User: The target is a HIT domain-containing protein from a Xanthomonadales bacterium.

Target sequence: MSITLDPRLADECLVLQASAHGWILLRDEARFPWCLWVPRSDAVEFHRLEGSLQRLTLSVVARLGQLIAAEPDVEKVNVAALGNIVRQQHWHVVGRHENDPQWPGPPFGLPRQPCSPALLTARSERLRQGLISSADPLTPQP

Starting nanobody, numbered sequentially along the chain: QVQLVESGGGLVQAGGSLRLSCAASGSISSFYNVGWYRQAPGKQRELVAAIMGSGRIIYADSVKGRFTLSRDNAKNTVYLQMNSLKPEDTAVYYCNVIKEGDYWGQGTQVTVSS

Modelled complex:
């Protein structure tokens, strides 16, 4: 049985990229530019991932950090993997700034605020172009 | 594997309309994203419109108010209604769906003349 993306992740996000290794998502969230990496694995925990997928996950998360850091108004990038609600393993890469609604706390715990269509489109186009234009041999494509 | 076939492109005068269709092989009821992209000569491929898994539809600013994206799940088909066409809409239009992989059609040419 092939591994699929959990609907609770898919329904709140625009999928930017899908591959044999996983999915890159953009959360439909106005408060922060917010990407997810979802490795294509039934392993709930990072320490249970097959070693090559662990290494790929770190490379993807680092690459998403670079792209999120380049988004407008981002001063700091947060990286986290929790999974207390949606157990399918997923990694958050979230752009933060000192005036965002939850600074200095983590970006969790408040209701999602969907983007305007213009904001979601602008974020998705910038992020997709960044994913396409990456030729860095030390940051593998997912 | 998902196969996608675009149709409905062609030559049209500025101000005119076209309706693009994208027929998918197999069931498309569980696609995460469904949409249209375009690529003009010498330019990068850009988003035109997409339906998210939630059902929310997004449009590029350049086409908002003129283009309408829809789908018919019973027919496994995605549509792009393009009204008030401008010469800058000239491009190859590609259907895109995302599920376990990222699938693209071969494209259909839209040419808008003044």
């Amino acid at each position: 049985m092939s591994i699929t993306l959990d609907p609770r992740l898919a329904d709140e996000c625009l999928v930017l990229q899908a591959s044999a290794h996983g999915w890159i998502l953009l959360r439909d969230e106005a408060r922060f530019p917010w990407c997810l990496w979802v490795p294509r694995s039934d392993a709930v925990e990072f320490h249970r991932l097959e070693g090559s997928l662990q290494r790929l996950t770190l490379s993807v998360v680092a690459r998403l950090g670079q792209l999120i850091a380049a988004e407008p108004d981002v001063e700091k990038v947060n990286v986290a993997a929790l999974g207390n609600i949606v157990r399918q393993q997923h990694w958050h890469v979230v752009g933060r700034h000192e005036n965002d609604p939850q600074w200095p706390g983590p970006p969790f715990g408040l209701p999602r605020q969907p983007c305007s269509p213009a904001l979601l489109t602008a974020r998705s186009e910038r992020l997709r172009q960044g994913l396409i234009s990456s030729a860095d041999p030390l940051t593998p494509q997912p | 594997q998902v196969q996608l076939v675009e149709s409905g492109g062609g030559l049209v005068q500025a101000g005119g309309s076209l309706r693009l269709s994208c027929a998918a092989s197999g069931s498309i009821s569980s696609f995460y994203n469904v949409g249209w992209y375009r690529q003009a000569p010498g330019k990068q491929r850009e988003l035109v419109a997409a339906i998210m898994g939630s059902g929310r539809i997004i449009y590029a600013d350049s086409v908002k108010g003129r283009f309408t994206l829809s789908r018919d799940n019973a027919k496994n088909t995605v549509y792009l209604q393009m009204n008030s066409l401008k010469p800058e809409d000239t491009a190859v239009y590609y259907c895109n769906v995302i599920k376990e992989g990222d699938y693209w059609g071969q494209g259909t040419q839209v040419t808008v003349s003044s």

All structures and outcomes here are computed, with none measured in an experiment.

How does the nanobody fare with N33Q/G53H?

Reply: This candidate is predicted to boost binding and becomes the baseline. In CDR1, Q33 keeps the asparagine's contacts with target L14 and V15, including a hydrogen bond to the V15 backbone. In CDR2, glycine only grazes target D11, whereas H53 hydrogen-bonds to it and rests against P7 and A10. Binder I58 also gains target L14, while binder Y32 loses V15. A polar ring plausibly suits this mixed surface, though neither swap is tested alone.

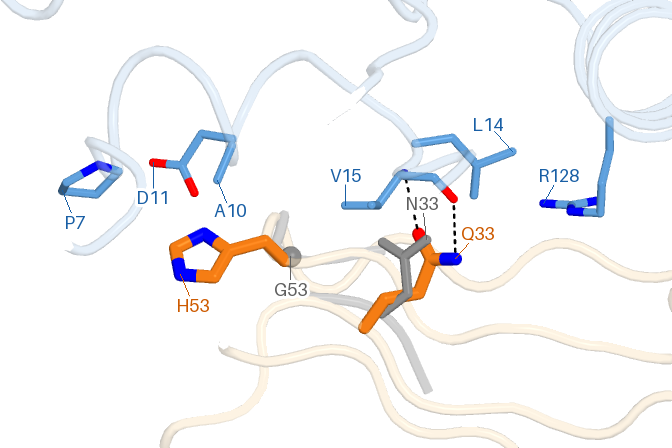
N33Q/G53H near target P7, A10, D11, L14 and V15, with old side chains in gray, new ones in orange and target residues in blue. Each close-up shows one of several predicted models, with close polar atoms joined by dashes; the text counts only contacts that most of the models share.

User: What about I98F/D102T in CDR3?

Reply: The calculation favors it, so both swaps join the baseline. I98 touches only target V15, while the larger F98 spreads along the strand over V15, L16 and Q17. D102 hardly reaches target A18, but T102 hydrogen-bonds to that residue's backbone through both its own backbone and its hydroxyl. Together they may fasten CDR3 along the strand. The framework's hydrogen bond to target R128 shifts from Y37 to the R45 backbone.

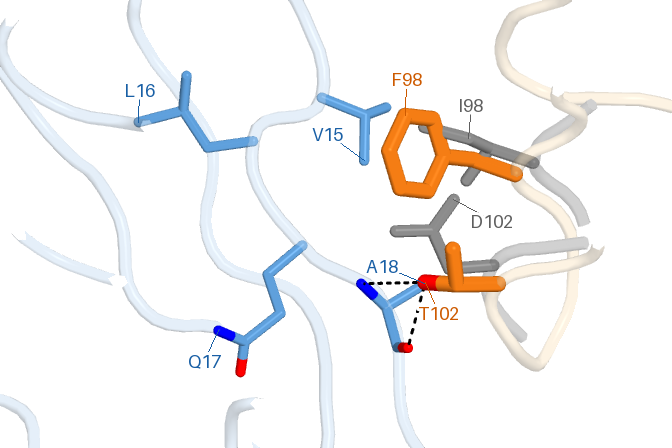
I98F/D102T beside target V15, L16, Q17 and A18.

User: What does E100Q/G101F do?

Reply: It is predicted to diminish binding. Q100 retains the glutamate's contacts with target R40 and adds hydrogen bonds to S2, R40 and the I3 backbone. F101 lies against target S19 and A20, where glycine merely skims A18 and S19. These added contacts do not explain the setback, and the baseline stands.

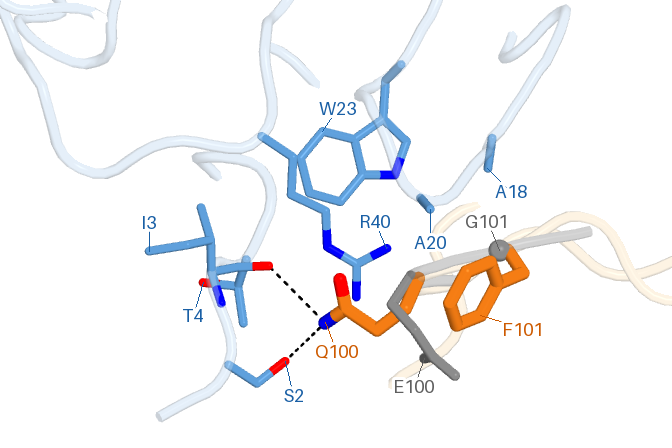
E100Q/G101F with target S2, I3, A20 and R40.

User: And H53F/F98L?

Reply: This pair is disfavored by the calculation. F53 still covers target P7 and A10 and touches D11, but it has no ring nitrogen to hydrogen-bond with the aspartate. L98 keeps target V15 and reaches A18, giving up L16 and Q17. Either the missing polar bond or the altered strand coverage could be responsible.

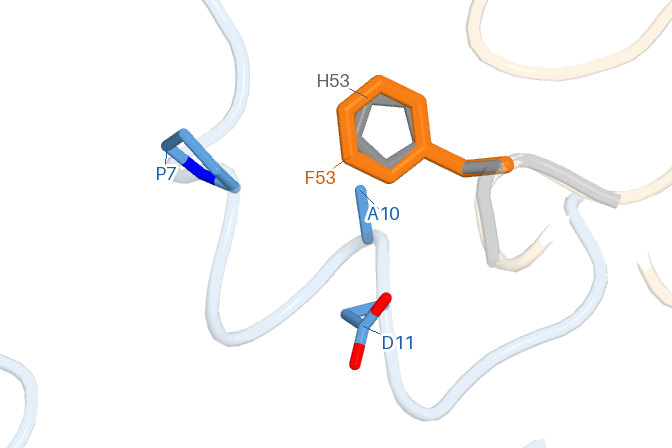
H53F next to target P7, A10 and D11.

User: How does Y32V/K99R compare with the baseline?

Reply: Binding is predicted to diminish. Y32 hydrogen-bonds to the backbone of target L5 and nestles against L5 and W23, while the short valine touches V15 instead. R99 preserves the lysine's bond to target W23, which comes from the binder's backbone. The visible loss is at position 32, although a cost from arginine cannot be excluded.

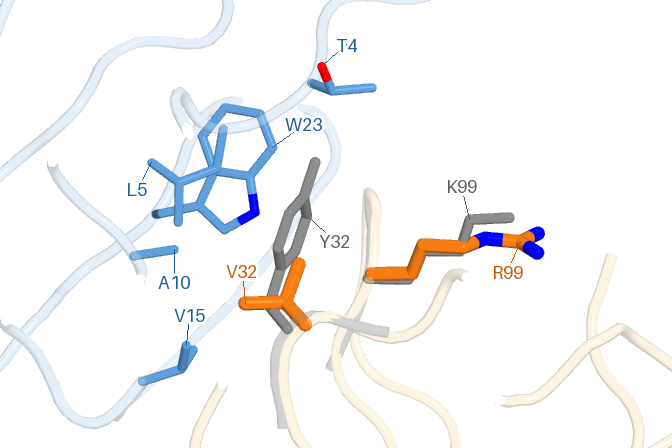
Y32V/K99R with target L5, V15 and W23.

User: What happens with H53W/Y59L?

Reply: The calculation disfavors this candidate. W53 contacts target A10 and D11 but loses P7 and the histidine's hydrogen bond to D11. The backbone bond from Y59 to target T121 fades to a glancing contact with leucine, and binder M52 loses target L120. This suggests that CDR2 sits less snugly against that helix.

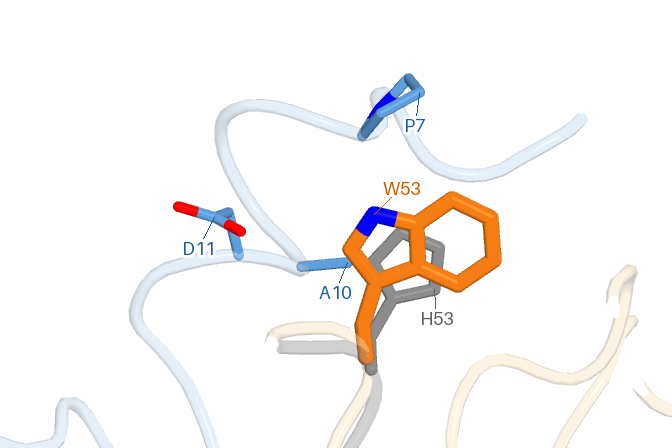
H53W beside target P7, A10 and D11.

User: And M52F/E100D?

Reply: These swaps are predicted to diminish binding sharply. F52 keeps target L14 and L120 but loses C13, perhaps because a rigid ring cannot follow the surface as methionine does. The shorter D100 keeps its backbone bond to target R40 but no longer lies against it. Despite some gains elsewhere, binder Q33 and H53 also lose close contact with target V15 and P7, respectively.

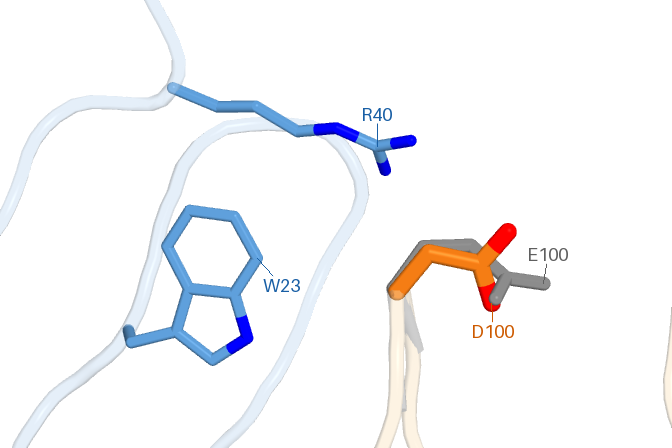
E100D with target W23 and R40.

User: What is the outcome for Q33V/I58Y?

Reply: It is strongly disfavored by the calculation. In the baseline, Q33 hydrogen-bonds to the backbone of target V15, and I58 sits against target L14 and L120. The candidate cannot be placed reliably, so its contacts are unknown. Valine lacks the amide for that bond, and tyrosine might crowd the leucines.

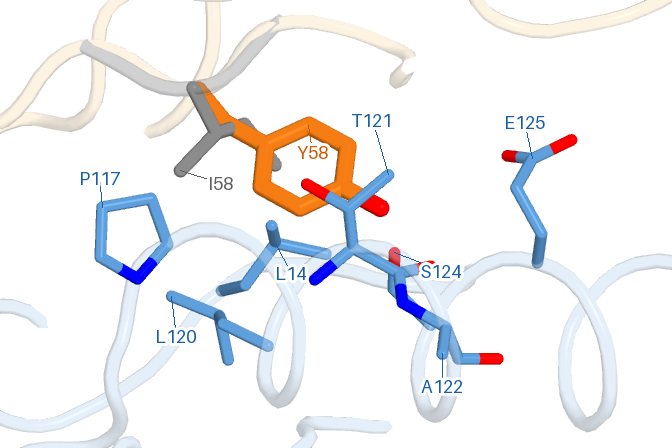
I58Y, overlaid on the baseline's pose, near target L14, P117, L120 and T121.

User: How about Y32K/F98I?

Reply: This candidate is predicted to diminish binding greatly. K32 maintains the tyrosine's contacts with target L5 but loses W23, and isoleucine at 98 again reaches only target V15. The backbone bond from binder K99 to W23 disappears too, as do contacts from binder M52 and E100. The aromatic rings may help seat the surrounding loops.

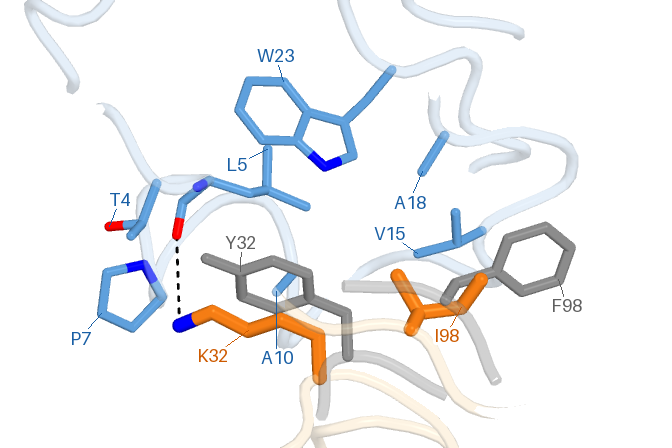
Y32K/F98I with target L5, V15 and W23.

User: What does K99R/T102P do?

Reply: The calculation disfavors it heavily. R99 again keeps the backbone bond to target W23. P102 touches target A18, but proline has neither a backbone NH nor a hydroxyl, and the threonine's hydrogen bonds vanish. Among other losses, binder F98 leaves target L16, consistent with CDR3 loosening from the strand, though the proline's share is not isolated.

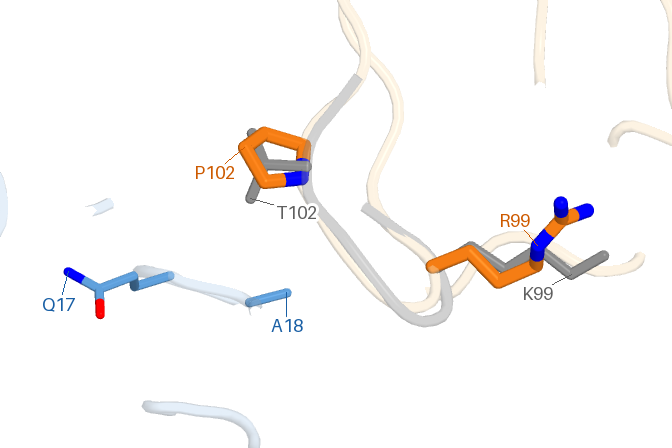
K99R/T102P beside target Q17 and A18.

User: And S54Y/R56T?

Reply: Binding is predicted to diminish steeply, and no dependable arrangement of the complex emerges. In the baseline, S54 rests against target D11, while R56 forms a salt bridge with target D28 and hydrogen-bonds to the C115 backbone. Short, neutral threonine cannot supply that salt bridge, and tyrosine may be too bulky for the serine's place.

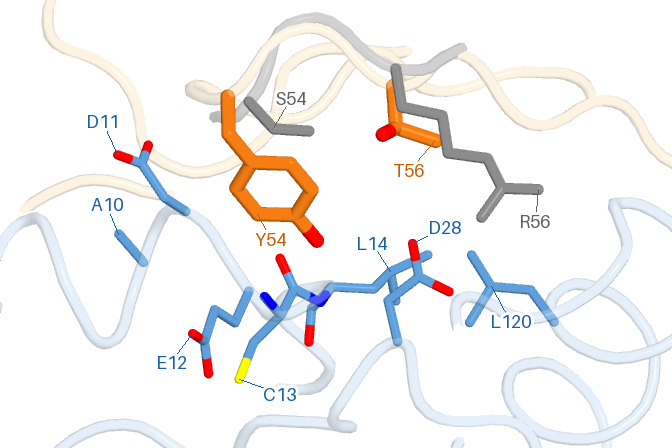
S54Y/R56T, superimposed on the baseline's pose, with target D11, E12, L14 and D28.

User: How does S54D/G101M fare?

Reply: It is strongly disfavored by the calculation. D54 keeps the serine's contact with target D11 and adds a bond to the E12 backbone, while M101 reaches beyond glycine onto target S19 and A20. However, binder Y59 loses its backbone bond to target T121. Placing a negative charge beside D11 and E12 may be costly, as may giving up the glycine's flexibility.

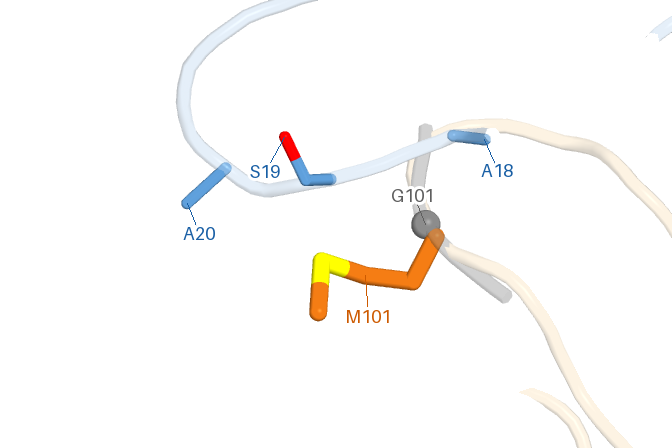
G101M near target A18, S19 and A20.

User: What about Y32D/H53R?

Reply: The pair is predicted to diminish binding by a wide margin. R53 keeps target P7 and A10 and replaces the histidine's hydrogen bond to D11 with a salt bridge. D32 touches target L5 and A10 but loses W23 and the bond to the L5 backbone. Binder R45, M52 and S54 also shed contacts, so the new charge pair apparently cannot make up the difference.

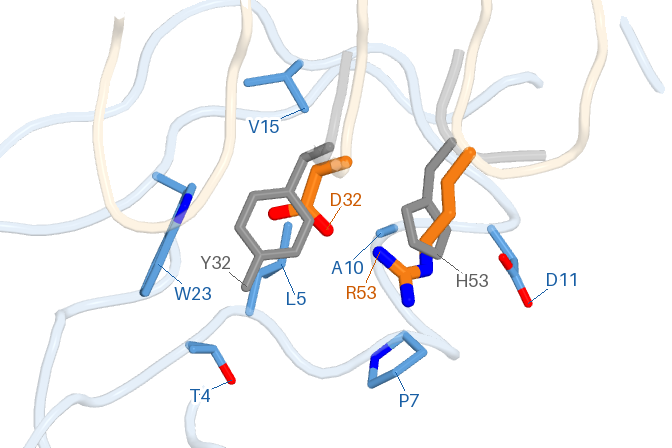
Y32D/H53R with target L5, P7, A10, D11 and W23.

User: What comes of S54P/G101I?

Reply: The calculation strongly disfavors it and gives no trustworthy placement from which to read contacts. In the baseline, S54 meets target D11 and G101 brushes target A18 and S19. Proline and branched isoleucine both restrict the backbone, so they may distort their loops.

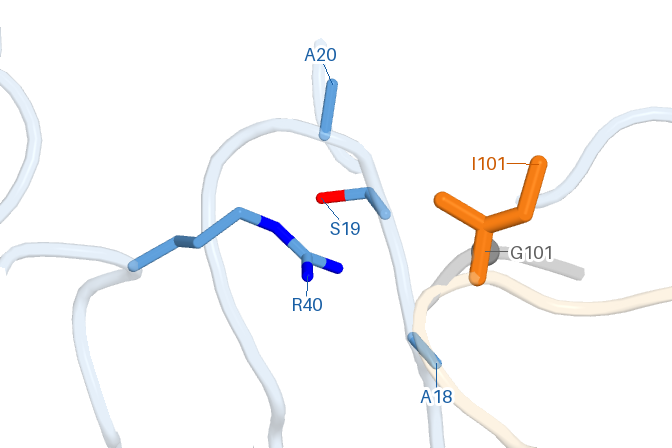
G101I with target A18, S19, A20 and R40.

User: And Q33S/T102L?

Reply: This candidate is predicted to diminish binding severely, and its position on the target is uncertain. Serine may be too short to reach the backbone of target V15 as Q33 does. Leucine lacks the hydroxyl that T102 offers the backbone of target A18. Both swaps could therefore loosen the hold on the same strand.

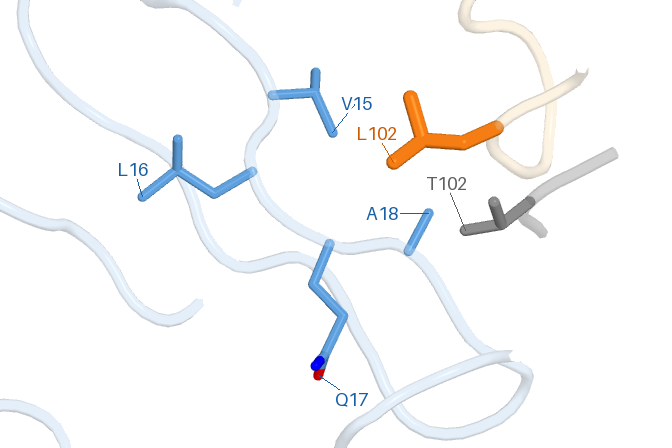
T102L alongside target V15, L16, Q17 and A18.

User: How does Y32K/Y59F do?

Reply: It is heavily disfavored by the calculation. K32 keeps a hydrogen bond to the backbone of target L5, without the ring's close fit against L5 and W23. F59 only grazes target T121. Because Y59 bonds to T121 through its backbone, that loss suggests a local shift and is not directly explained by the missing hydroxyl.

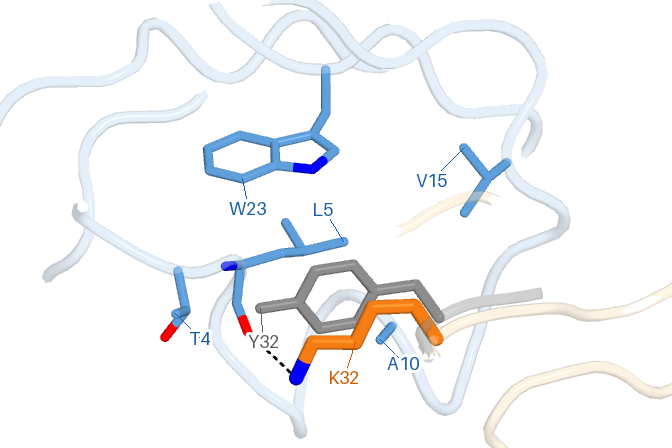
Y32K near target L5, V15 and W23.

User: What about F98L/G101E?

Reply: It is predicted to diminish binding. L98 retains target V15 but loses L16 and Q17, while E101 settles against target S19, which glycine scarcely meets. Reduced strand coverage, a less flexible loop or both could account for the result.

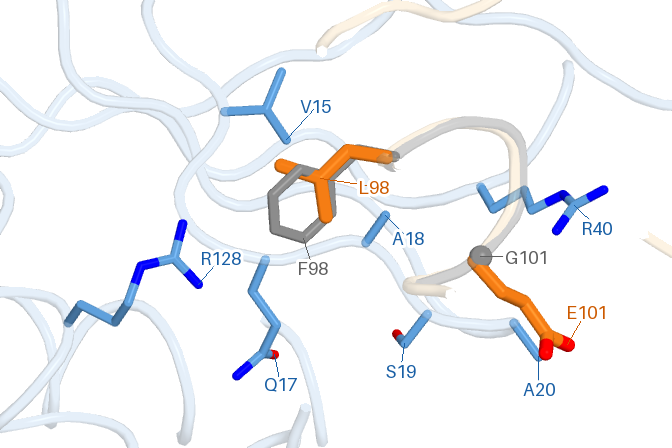
F98L/G101E with target V15, Q17, A18 and S19.

User: Which design is best overall?

Reply: The baseline carrying N33Q/G53H/I98F/D102T, which is strongly favored by the calculation over the starting nanobody and has a confidently predicted interface.

Final sequence: QVQLVESGGGLVQAGGSLRLSCAASGSISSFYQVGWYRQAPGKQRELVAAIMHSGRIIYADSVKGRFTLSRDNAKNTVYLQMNSLKPEDTAVYYCNVFKEGTYWGQGTQVTVSS

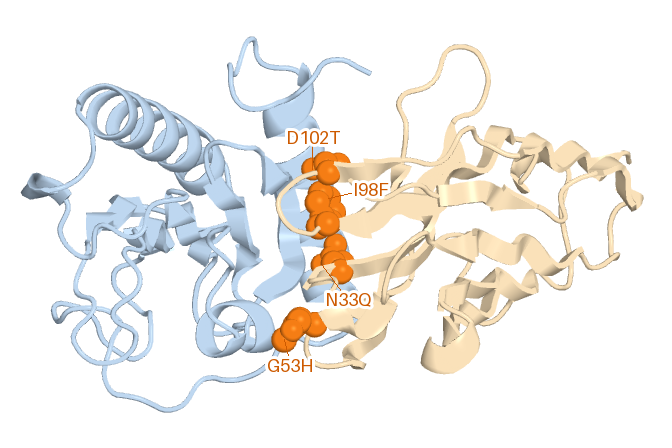
The whole final complex, with the target in pale blue, the binder in pale orange and side chains that differ from the start as orange spheres.

User: What does this target want from a binder?

Reply: The predictions favor a binder that grips the target strand from C13 to A18, although paired swaps make each positional preference an inference. That grip uses an amide at binder 33 for the V15 backbone, an aromatic ring at 98 across V15 to Q17, and threonine at 102 for the A18 backbone. Binder M52 and I58 supply nonaromatic, hydrophobic contact with target L14 and L120.

Around the strand, they favor tyrosine at 32 for target L5 and W23, histidine at 53 for target P7, A10 and D11, and arginine at 56 for target D28. Backbone bonds from binder R45, Y59, K99 and E100 complete the interface.

They argue for keeping a small, neutral serine at 54 and glycine at 101, and against removing the rings at 32 and 98 or the hydrogen-bonding groups at 33, 53 and 102. Avoid adding bulk just to gain contacts, since every candidate that enlarges position 101 is predicted to bind less well, even when it touches more of the target.